The target is a thiamine-binding protein domain-containing protein, possibly just one domain of it: MIIAEITVVPIGTKTPSVSKYVSKAVDELKRLGLKPELTAMGTIFESEEMSVVLKAFETVHESVFKQGAERVATTLKIDERRDKEGTIKQKMQSVASAQKSTDF

The starting binder is a nanobody: EVQVVESGGGLVQPGGSLRLSCAASGFSSSSIISQIAWYRQAPGNQHERVAIILANDFAAYRDSVKGRFTISRDNAKNTGYLQMNSLKSEDTAVYYCATTLYDPTTNSTQDTYWGQGTQVTVSS

The two are predicted to dock like this:
Amino acid sequence: MIIAEITVVPIGTKTPSVSKYVSKAVDELKRLGLKPELTAMGTIFESEEMSVVLKAFETVHESVFKQGAERVATTLKIDERRDKEGTIKQKMQSVASAQKSTDF
Amino acid sequence: EVQVVESGGGLVQPGGSLRLSCAASGFSSSSIISQIAWYRQAPGNQHERVAIILANDFAAYRDSVKGRFTISRDNAKNTGYLQMNSLKSEDTAVYYCATTLYDPTTNSTQDTYWGQGTQVTVSS
Repeated sequence: MIIAEITVVPIGTKTPSVSKYVSKAVDELKRLGLKPELTAMGTIFESEEMSVVLKAFETVHESVFKQGAERVATTLKIDERRDKEGTIKQKMQSVASAQKSTDF
Repeated sequence: EVQVVESGGGLVQPGGSLRLSCAASGFSSSSIISQIAWYRQAPGNQHERVAIILANDFAAYRDSVKGRFTISRDNAKNTGYLQMNSLKSEDTAVYYCATTLYDPTTNSTQDTYWGQGTQVTVSS
């Protein structure tokens, strides 16, 4: 499972506001079929496929130019886990079973 | 009411082919199918994503099926497809279609709907 965060910073605009660029980026991610969540630091979503994350990043980056900016700094941060969930569940189940064997 | 229905499963010999279909209905004409994904689950295993296709037709595959399976969609029919070629015994599973809808006119949240699955069995 991959957690991706994308941050767009249009550069050289006449206003410090980035809200229209961020709003469009969120809409583009929804249109692609991703489930973005806006945070104070960027837009996050999850995917099981790195190629989907990279396609989403490209799409968001281009959307800033389509909205009239002439320069953008775009950041992608990735947190990917490949460990099996079953290992964690096995440890927790062992602890729970030991606790249930106590009478009184 | 939104419905997603898989079809096209069955019994096939190793090396054979099947085409799965995923038909979506019962949603507003202003909605789009933004994503179609195929998942599978064999007995005793966790589910795994097999393939995904985005609204712009970008497709991605699990490595174990890459080159053998092809996901596609027909927007006029609101239907997704999974063409499965060169089938192996390890492809035996129940296959589920997940369809994500997005309505840009309502600024609504996206909703994902699942079918009830279709059995694929690859056996000599």

The site includes the target's helical residues Lys30 to Leu32, the loop from Gly33 to Lys35, the acidic pair Glu48 and Glu49, and a helix bearing Ser51, Val52 and Lys55. Numbering is sequential along each chain, not by an antibody scheme. All structures and outcomes here are computed, not measured, and real binding may differ. Each variant is made from the incumbent, the best binder so far, and compared with it.

Problem. The first variant has arginine in place of Asn107, a CDR3 residue with no lasting target contact. Does this do anything to predicted binding?

Solution. Not really, and the starting design stays. Arg107 hydrogen-bonds to target Ser23 and forms a salt bridge with target Asp27, which also bonds to binder Tyr102. The cost of desolvating and ordering a long side chain may cancel these gains.

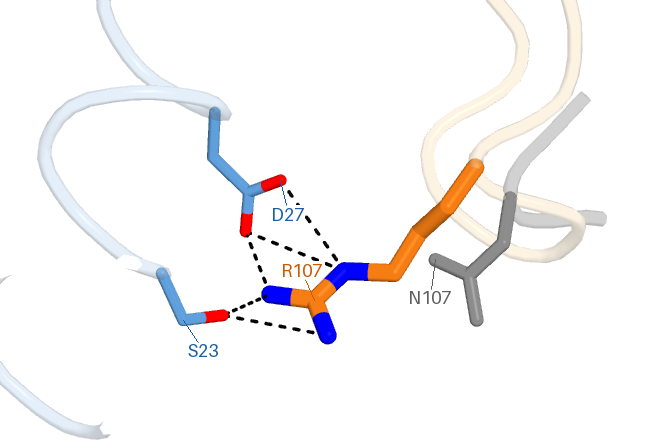
Arginine (orange) in place of Asn107 (gray), with target Ser23 and Asp27 (blue). The close-ups each come from a single predicted structure, whose polar contacts are dashed; the text follows the consensus of the predictions, so the two can differ.

Problem. In CDR2, Phe58 rests against target Ser51, Val52 and Lys55. Does tyrosine in its place give better predicted affinity than the incumbent has?

Solution. No, poorer, so it is dropped. Tyr58 hydrogen-bonds to the backbone of target Ser51 but leaves Val52, and binder Ala60 loses target Glu49. Accommodating the hydroxyl seems to cost more valuable nonpolar packing.

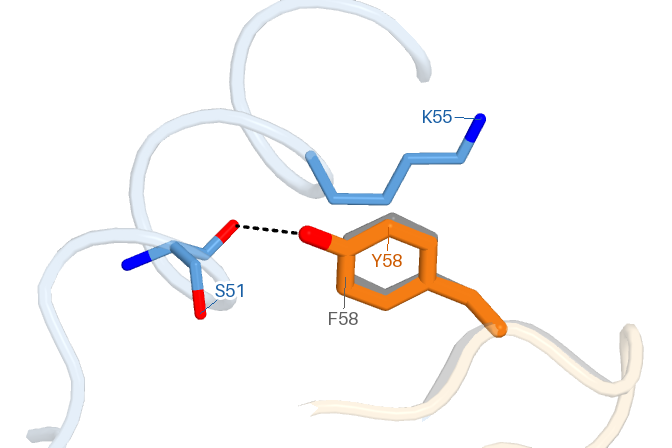
Tyrosine in place of Phe58 beside target Ser51 and Lys55, with the old binder overlaid on the new pose.

Problem. Ser34 in CDR1 only grazes target Lys30 through Gly33. Is alanine in its place bad news for binding?

Solution. No, the prediction is neutral, and the incumbent stays. Binder Tyr39 and Thr100 reach target Met92 and Gly33 respectively, while binder Thr112 loses its bond to target Lys35. The serine hydroxyl appears dispensable.

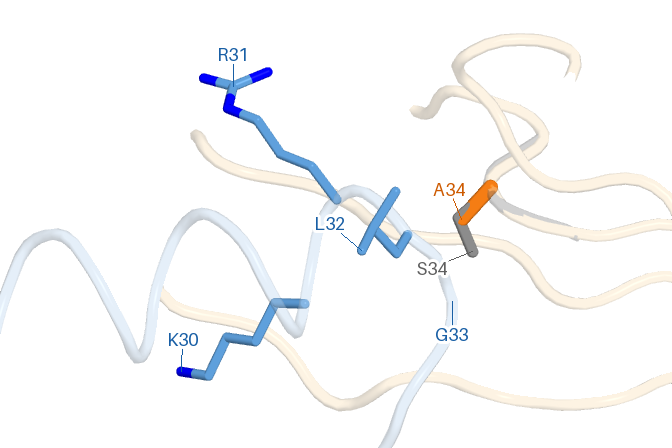
Alanine in place of Ser34 beside target Lys30 through Gly33, with the old binder overlaid on the new pose.

Problem. Take proline in place of Phe58, which touches target Ser51, Val52 and Lys55, and glutamate in place of Tyr102, a CDR3 residue lying against target Lys30 and Arg31. Does the pair affect binding at all?

Solution. Yes, it greatly weakens predicted binding and is discarded. No reliable pose emerges, so new contacts are unknown. Losing aromatic surface is a plausible cause, but this variant cannot separate the substitutions.

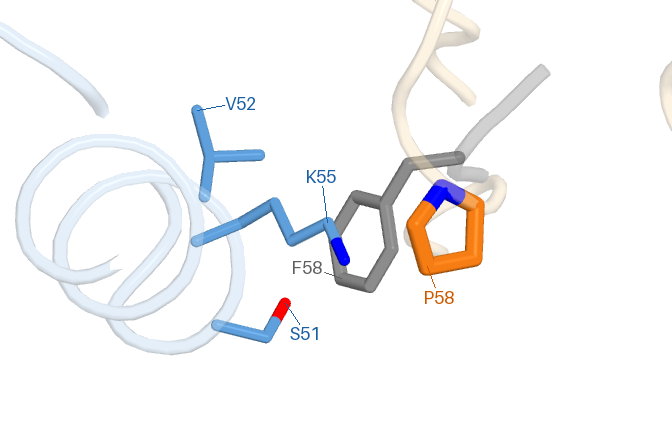
Proline in place of Phe58, overlaid on the earlier pose with target Ser51, Val52 and Lys55.

Problem. Asn56 in CDR2 touches target Leu32. Does aspartate in its place improve on the incumbent's affinity?

Solution. Yes, predicted affinity is better, and this variant becomes the incumbent. Asp56 keeps the contact and adds a salt bridge to target Lys55. Binder Ala55 now nestles against target Leu32, their backbones hydrogen-bonded. Aspartate probably helps by supplying a complementary charge with almost no change of shape.

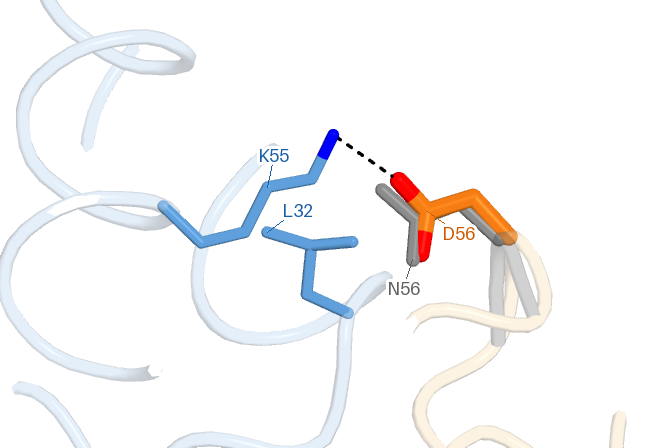
Aspartate in place of Asn56, with target Leu32 and Lys55.

Problem. In this incumbent, CDR3's Ser108 hydrogen-bonds to target Asp27 and, through its own backbone, to target Lys30. Does asparagine in its place spell trouble for binding?

Solution. No, modelled binding is about the same, and serine stays. Asn108 makes both bonds, suggesting that either small polar side chain can do the job.

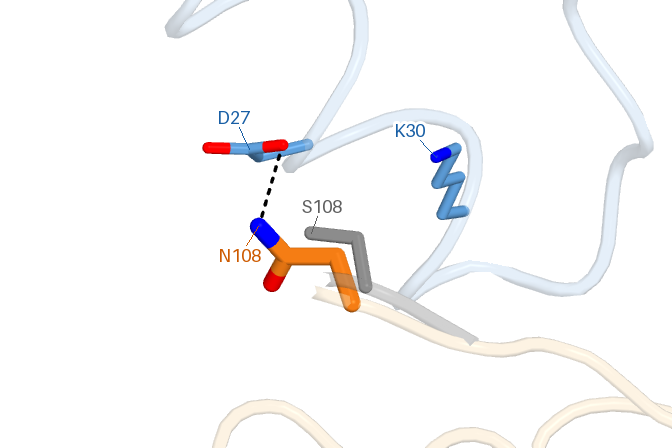
Asparagine in place of Ser108 beside target Asp27 and Lys30, with the old binder overlaid on the new pose.

Problem. In CDR2, Ile52 touches target Val52 and Leu54 touches target Leu32. Does anything happen to binding with alanine in place of Ile52 and arginine in place of Leu54?

Solution. Yes, it is predicted to weaken sharply, and neither is kept. The binder cannot be placed with confidence. Shrinking one hydrophobic side chain and charging another likely disrupts a nonpolar patch, though each one's share is unknown.

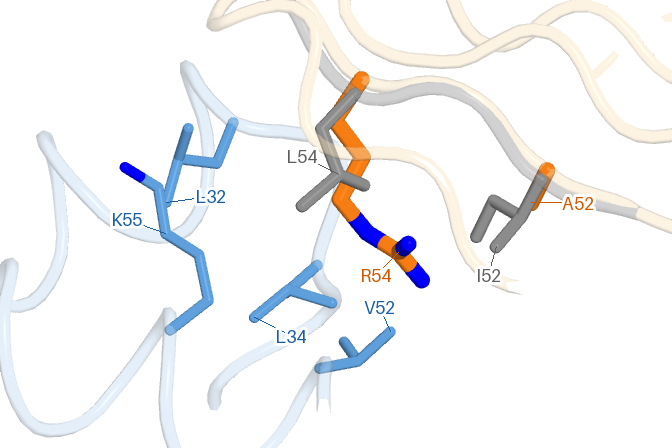
Arginine in place of Leu54 and alanine in place of Ile52, overlaid on the earlier pose with target Leu32, Leu34, Val52 and Lys55.

Problem. Thr100 in CDR3 has no consistent partner on the target. Does valine in its place give better affinity than the incumbent's?

Solution. No, computed affinity is poorer, so threonine stays. Val100 meets target Gly33 and the pose moves. Binder Gln35 and Asn107 gain hydrogen bonds, but binder Ala55 and Asp56 lose their hold on target Leu32, which may matter more.

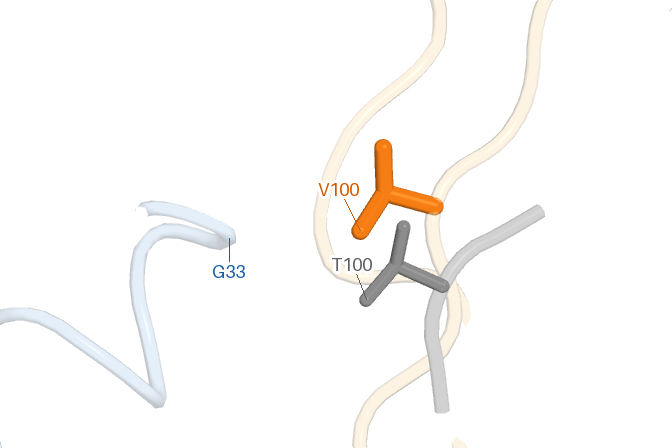
Valine in place of Thr100, with target Gly33.

Problem. Consider glycine in place of Asp56, the partner of target Leu32 and Lys55, with phenylalanine in place of Tyr102, which lies against target Lys30 and Arg31. Is this bad news for binding?

Solution. Yes, predicted binding suffers, and the incumbent stands. Phe102 keeps the ring's contacts, but Gly56 holds none. As the binder shifts, its Ala55 leaves target Leu32 and its Gln110 loses a bond to target Lys30. The missing aspartate is the likelier cause, although it is not tested alone.

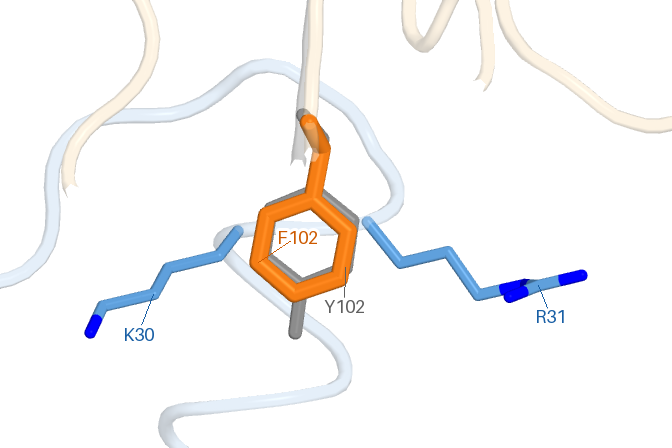
Phenylalanine in place of Tyr102 beside target Lys30 and Arg31, with the old binder overlaid on the new pose.

Problem. Now take proline in place of Phe58 alone, opposite target Ser51, Val52 and Lys55. Does binding change?

Solution. Yes, it is expected to be far weaker, and the variant is rejected. Again there is no trustworthy pose, so this substitution suffices without glutamate at binder position 102. Proline removes the aromatic ring and may also distort the backbone.

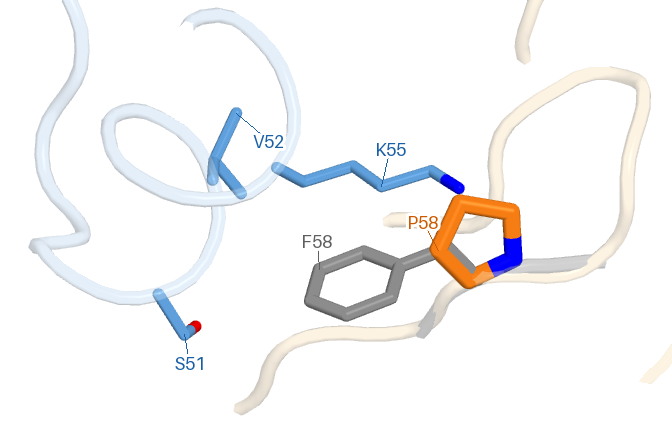
Proline in place of Phe58, overlaid on the earlier pose beside target Ser51, Val52 and Lys55.

Problem. Gln35 in CDR1 touches target Gly33 and hydrogen-bonds to its backbone, while Thr112 in CDR3 hydrogen-bonds to target Lys35. Do serine in place of Gln35 and aspartate in place of Thr112 give better affinity?

Solution. Yes, predicted affinity improves, making this the incumbent. Ser35 keeps both interactions, and Asp112 forms a salt bridge with target Lys35. In the adjusted pose, the backbone of binder Asn107 bonds to target Lys30, while binder Gln110 releases target Lys30 and Leu34. Charge pairing, a shorter side chain against the loop, or both may be responsible.

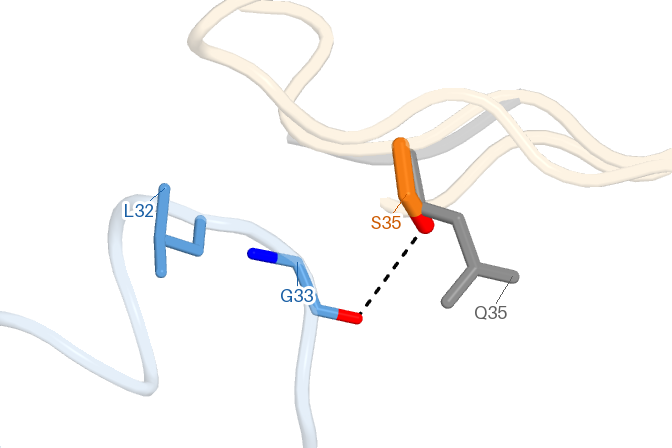
Serine in place of Gln35 beside target Leu32 and Gly33, with the old binder overlaid on the new pose.

Problem. This variant has lysine in place of Ala60, CDR2's contact with target Glu49, and aspartate in place of Tyr102, which touches target Lys30 and Arg31. Is binding any the worse for it?

Solution. Yes, far worse in the prediction, and both are dropped. The charges look complementary, but no dependable pose shows them pairing. Losing the ring or crowding position 60 could each be to blame.

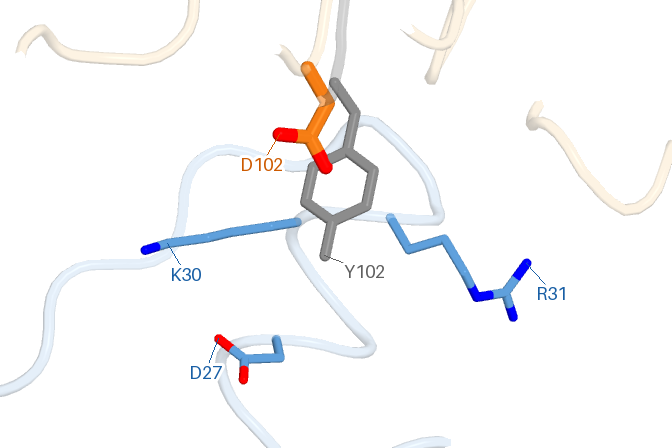
Aspartate in place of Tyr102, overlaid on the earlier pose with target Asp27, Lys30 and Arg31.

Problem. Binder Ser34 still skims target Lys30 through Gly33, while binder Asn107 now touches target Asp27 and bonds to Lys30. Do alanine in place of Ser34 and arginine in place of Asn107 together do anything to binding?

Solution. Not really: they are predicted to be neutral and are not kept. Ala34 remains peripheral, and Arg107 touches target Asp27 but loses the Lys30 bond. Small gains and losses elsewhere apparently balance out.

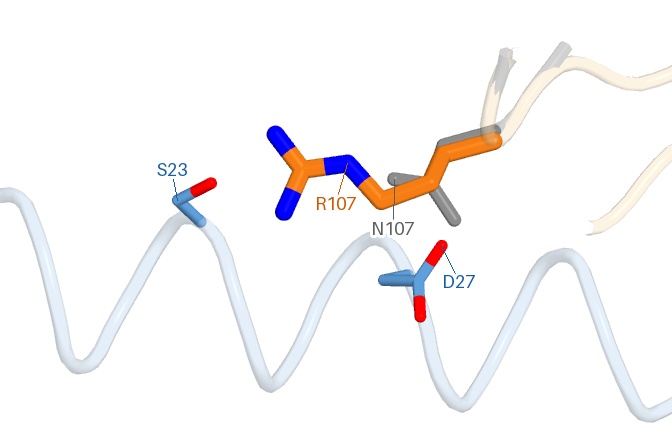
Arginine in place of Asn107, with target Ser23 and Asp27.

Problem. Does glycine in place of Ser34, at the fringe of target Lys30 through Gly33, give better affinity than the incumbent has?

Solution. No, modelled affinity is about equal, and serine stays. The pose moves, with Gly34 only brushing target Arg31 through Gly33. As with alanine, the side chain seems to matter little.

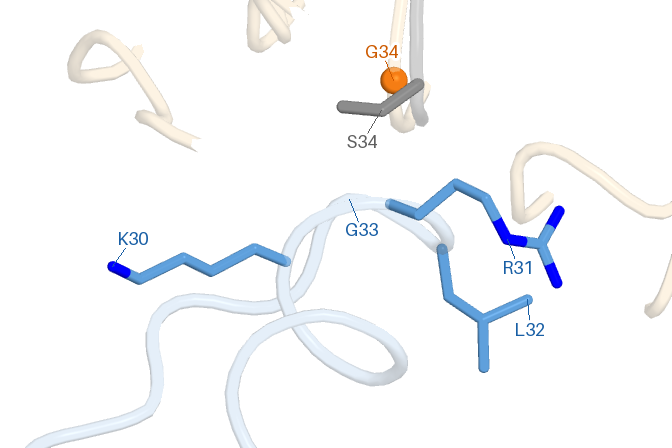
Glycine in place of Ser34, with target Lys30 through Gly33.

Problem. Binder Leu54 sits against target Leu32. Is methionine in its place bad news for binding?

Solution. Yes, predicted binding suffers, so leucine stays. Met54 reaches target Leu34 and Val52 as well as Leu32, but the binder shifts. Its Ser35 loses the bond to target Gly33, and its Ser108 takes over from Asn107 at target Asp27 and Lys30. A longer side chain may unsettle the wider fit even while touching more.

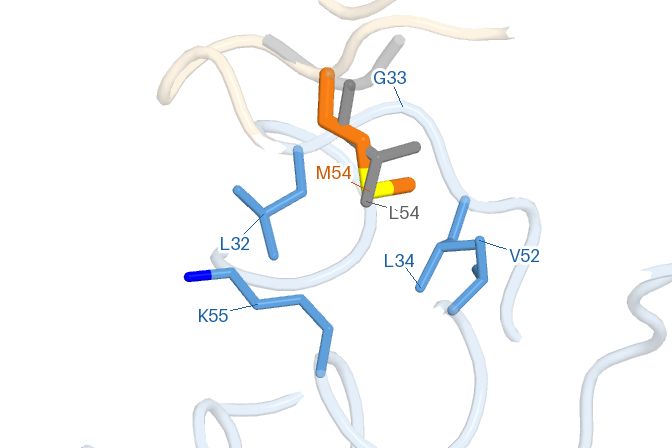
Methionine in place of Leu54, with target Leu32, Gly33, Leu34, Val52 and Lys55.

Problem. Combine arginine in place of Asn107, the partner of target Asp27 and Lys30, with isoleucine in place of Thr109, a CDR3 residue that scarcely reaches target Lys30, Leu34 and Lys35. Does binding respond?

Solution. Not appreciably in the prediction, and the incumbent remains. In a shifted pose, Arg107 bonds to target Ser23, Asp27 and Lys30, Ile109 lies against target Lys30 and Gly33, and binder Asp111 pairs with target Lys35. These contacts do not explain the lack of improvement.

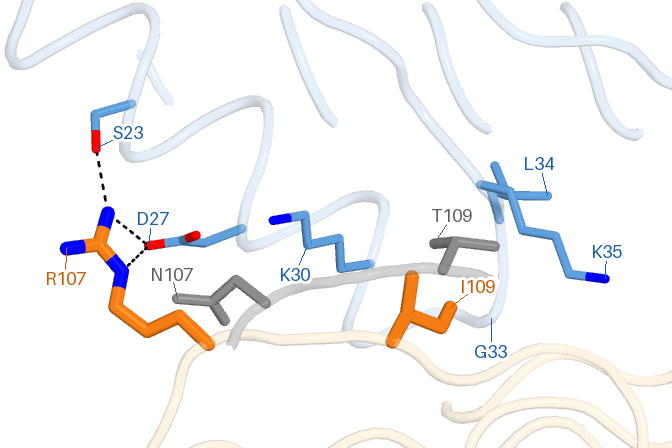
Arginine in place of Asn107 and isoleucine in place of Thr109, with target Ser23, Asp27, Lys30 and Gly33 through Lys35.

Problem. CDR2's Ala55 holds target Leu32 by packing and a backbone hydrogen bond, while binder Asn107 meets target Asp27 and Lys30. Do glycine in place of Ala55 and arginine in place of Asn107 improve affinity?

Solution. No, expected affinity is poorer, and neither is kept. Arg107 again bonds to target Ser23, Asp27 and Lys30, but the pose changes and Gly55 makes only faint contact. Binder Asp56 loses target Leu32 and Lys55, and binder Ser35 its bond to target Gly33. Since the arginine is neutral elsewhere, glycine loosening CDR2 is a plausible, though unisolated, cause.

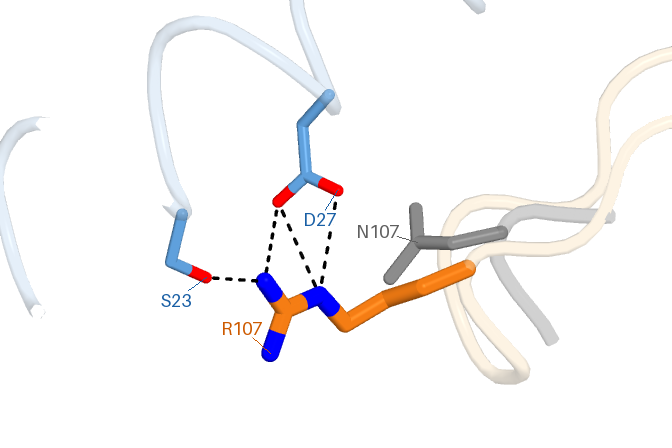
Arginine in place of Asn107, beside target Ser23 and Asp27.

Problem. Pro104 in CDR3 makes no persistent target contact. Does glutamate in its place hurt binding?

Solution. No, the predicted effect is neutral, and proline stays. Glu104 forms a salt bridge with target Arg31, while binder Arg49 loses touch with target Glu48. Competition from water may leave the new bridge worth little.

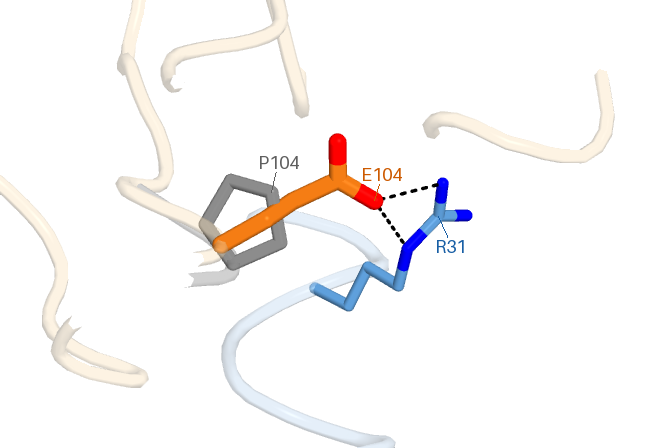
Glutamate in place of Pro104, with target Arg31.

The best design overall has serine in place of Gln35 and aspartate in place of both Asn56 and Thr112. It is predicted to bind far better than the starting design, with a confidently modelled interface.

Its sequence is: EVQVVESGGGLVQPGGSLRLSCAASGFSSSSIISSIAWYRQAPGNQHERVAIILADDFAAYRDSVKGRFTISRDNAKNTGYLQMNSLKSEDTAVYYCATTLYDPTTNSTQDDYWGQGTQVTVSS

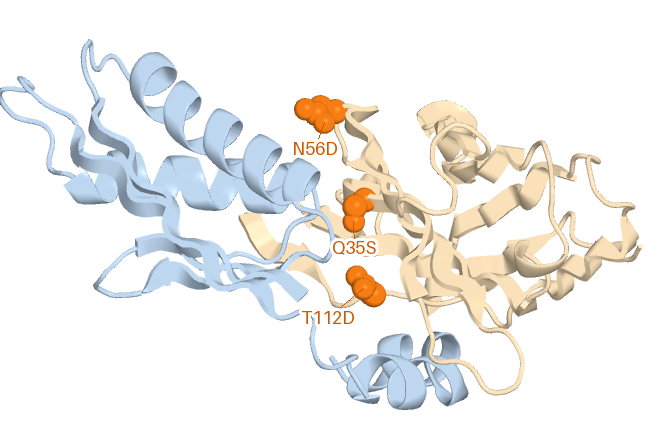
The whole final complex, with the target pale blue, the binder pale orange and the side chains that differ from the start as orange spheres.

The predictions favor a nonpolar CDR2 core on the binder: Leu54 and Ala55 against target Leu32, and Phe58 against target Ser51, Val52 and Lys55. Around it they favor complementary charges, with binder Asp56 facing target Lys55, binder Asp112 facing target Lys35, and framework Arg49 facing target Glu49. Binder Ser35, tested only alongside Asp112, offers a small hydrogen-bonding side chain to target Gly33, and an aromatic ring at binder position 102 covers target Lys30 and Arg31.

On the binder, the predictions argue against proline or tyrosine at 58, methionine at 54 and valine at 100. They also disfavor the combinations that put glycine at 55 or 56, an acid at 102, or alanine at 52 with arginine at 54. The substitutions tried at 34, 104, 107, 108 and 109 bring no predicted gain, even when they add salt bridges, so preserving the fit around target Leu32 and Gly33 looks more useful than collecting extra contacts.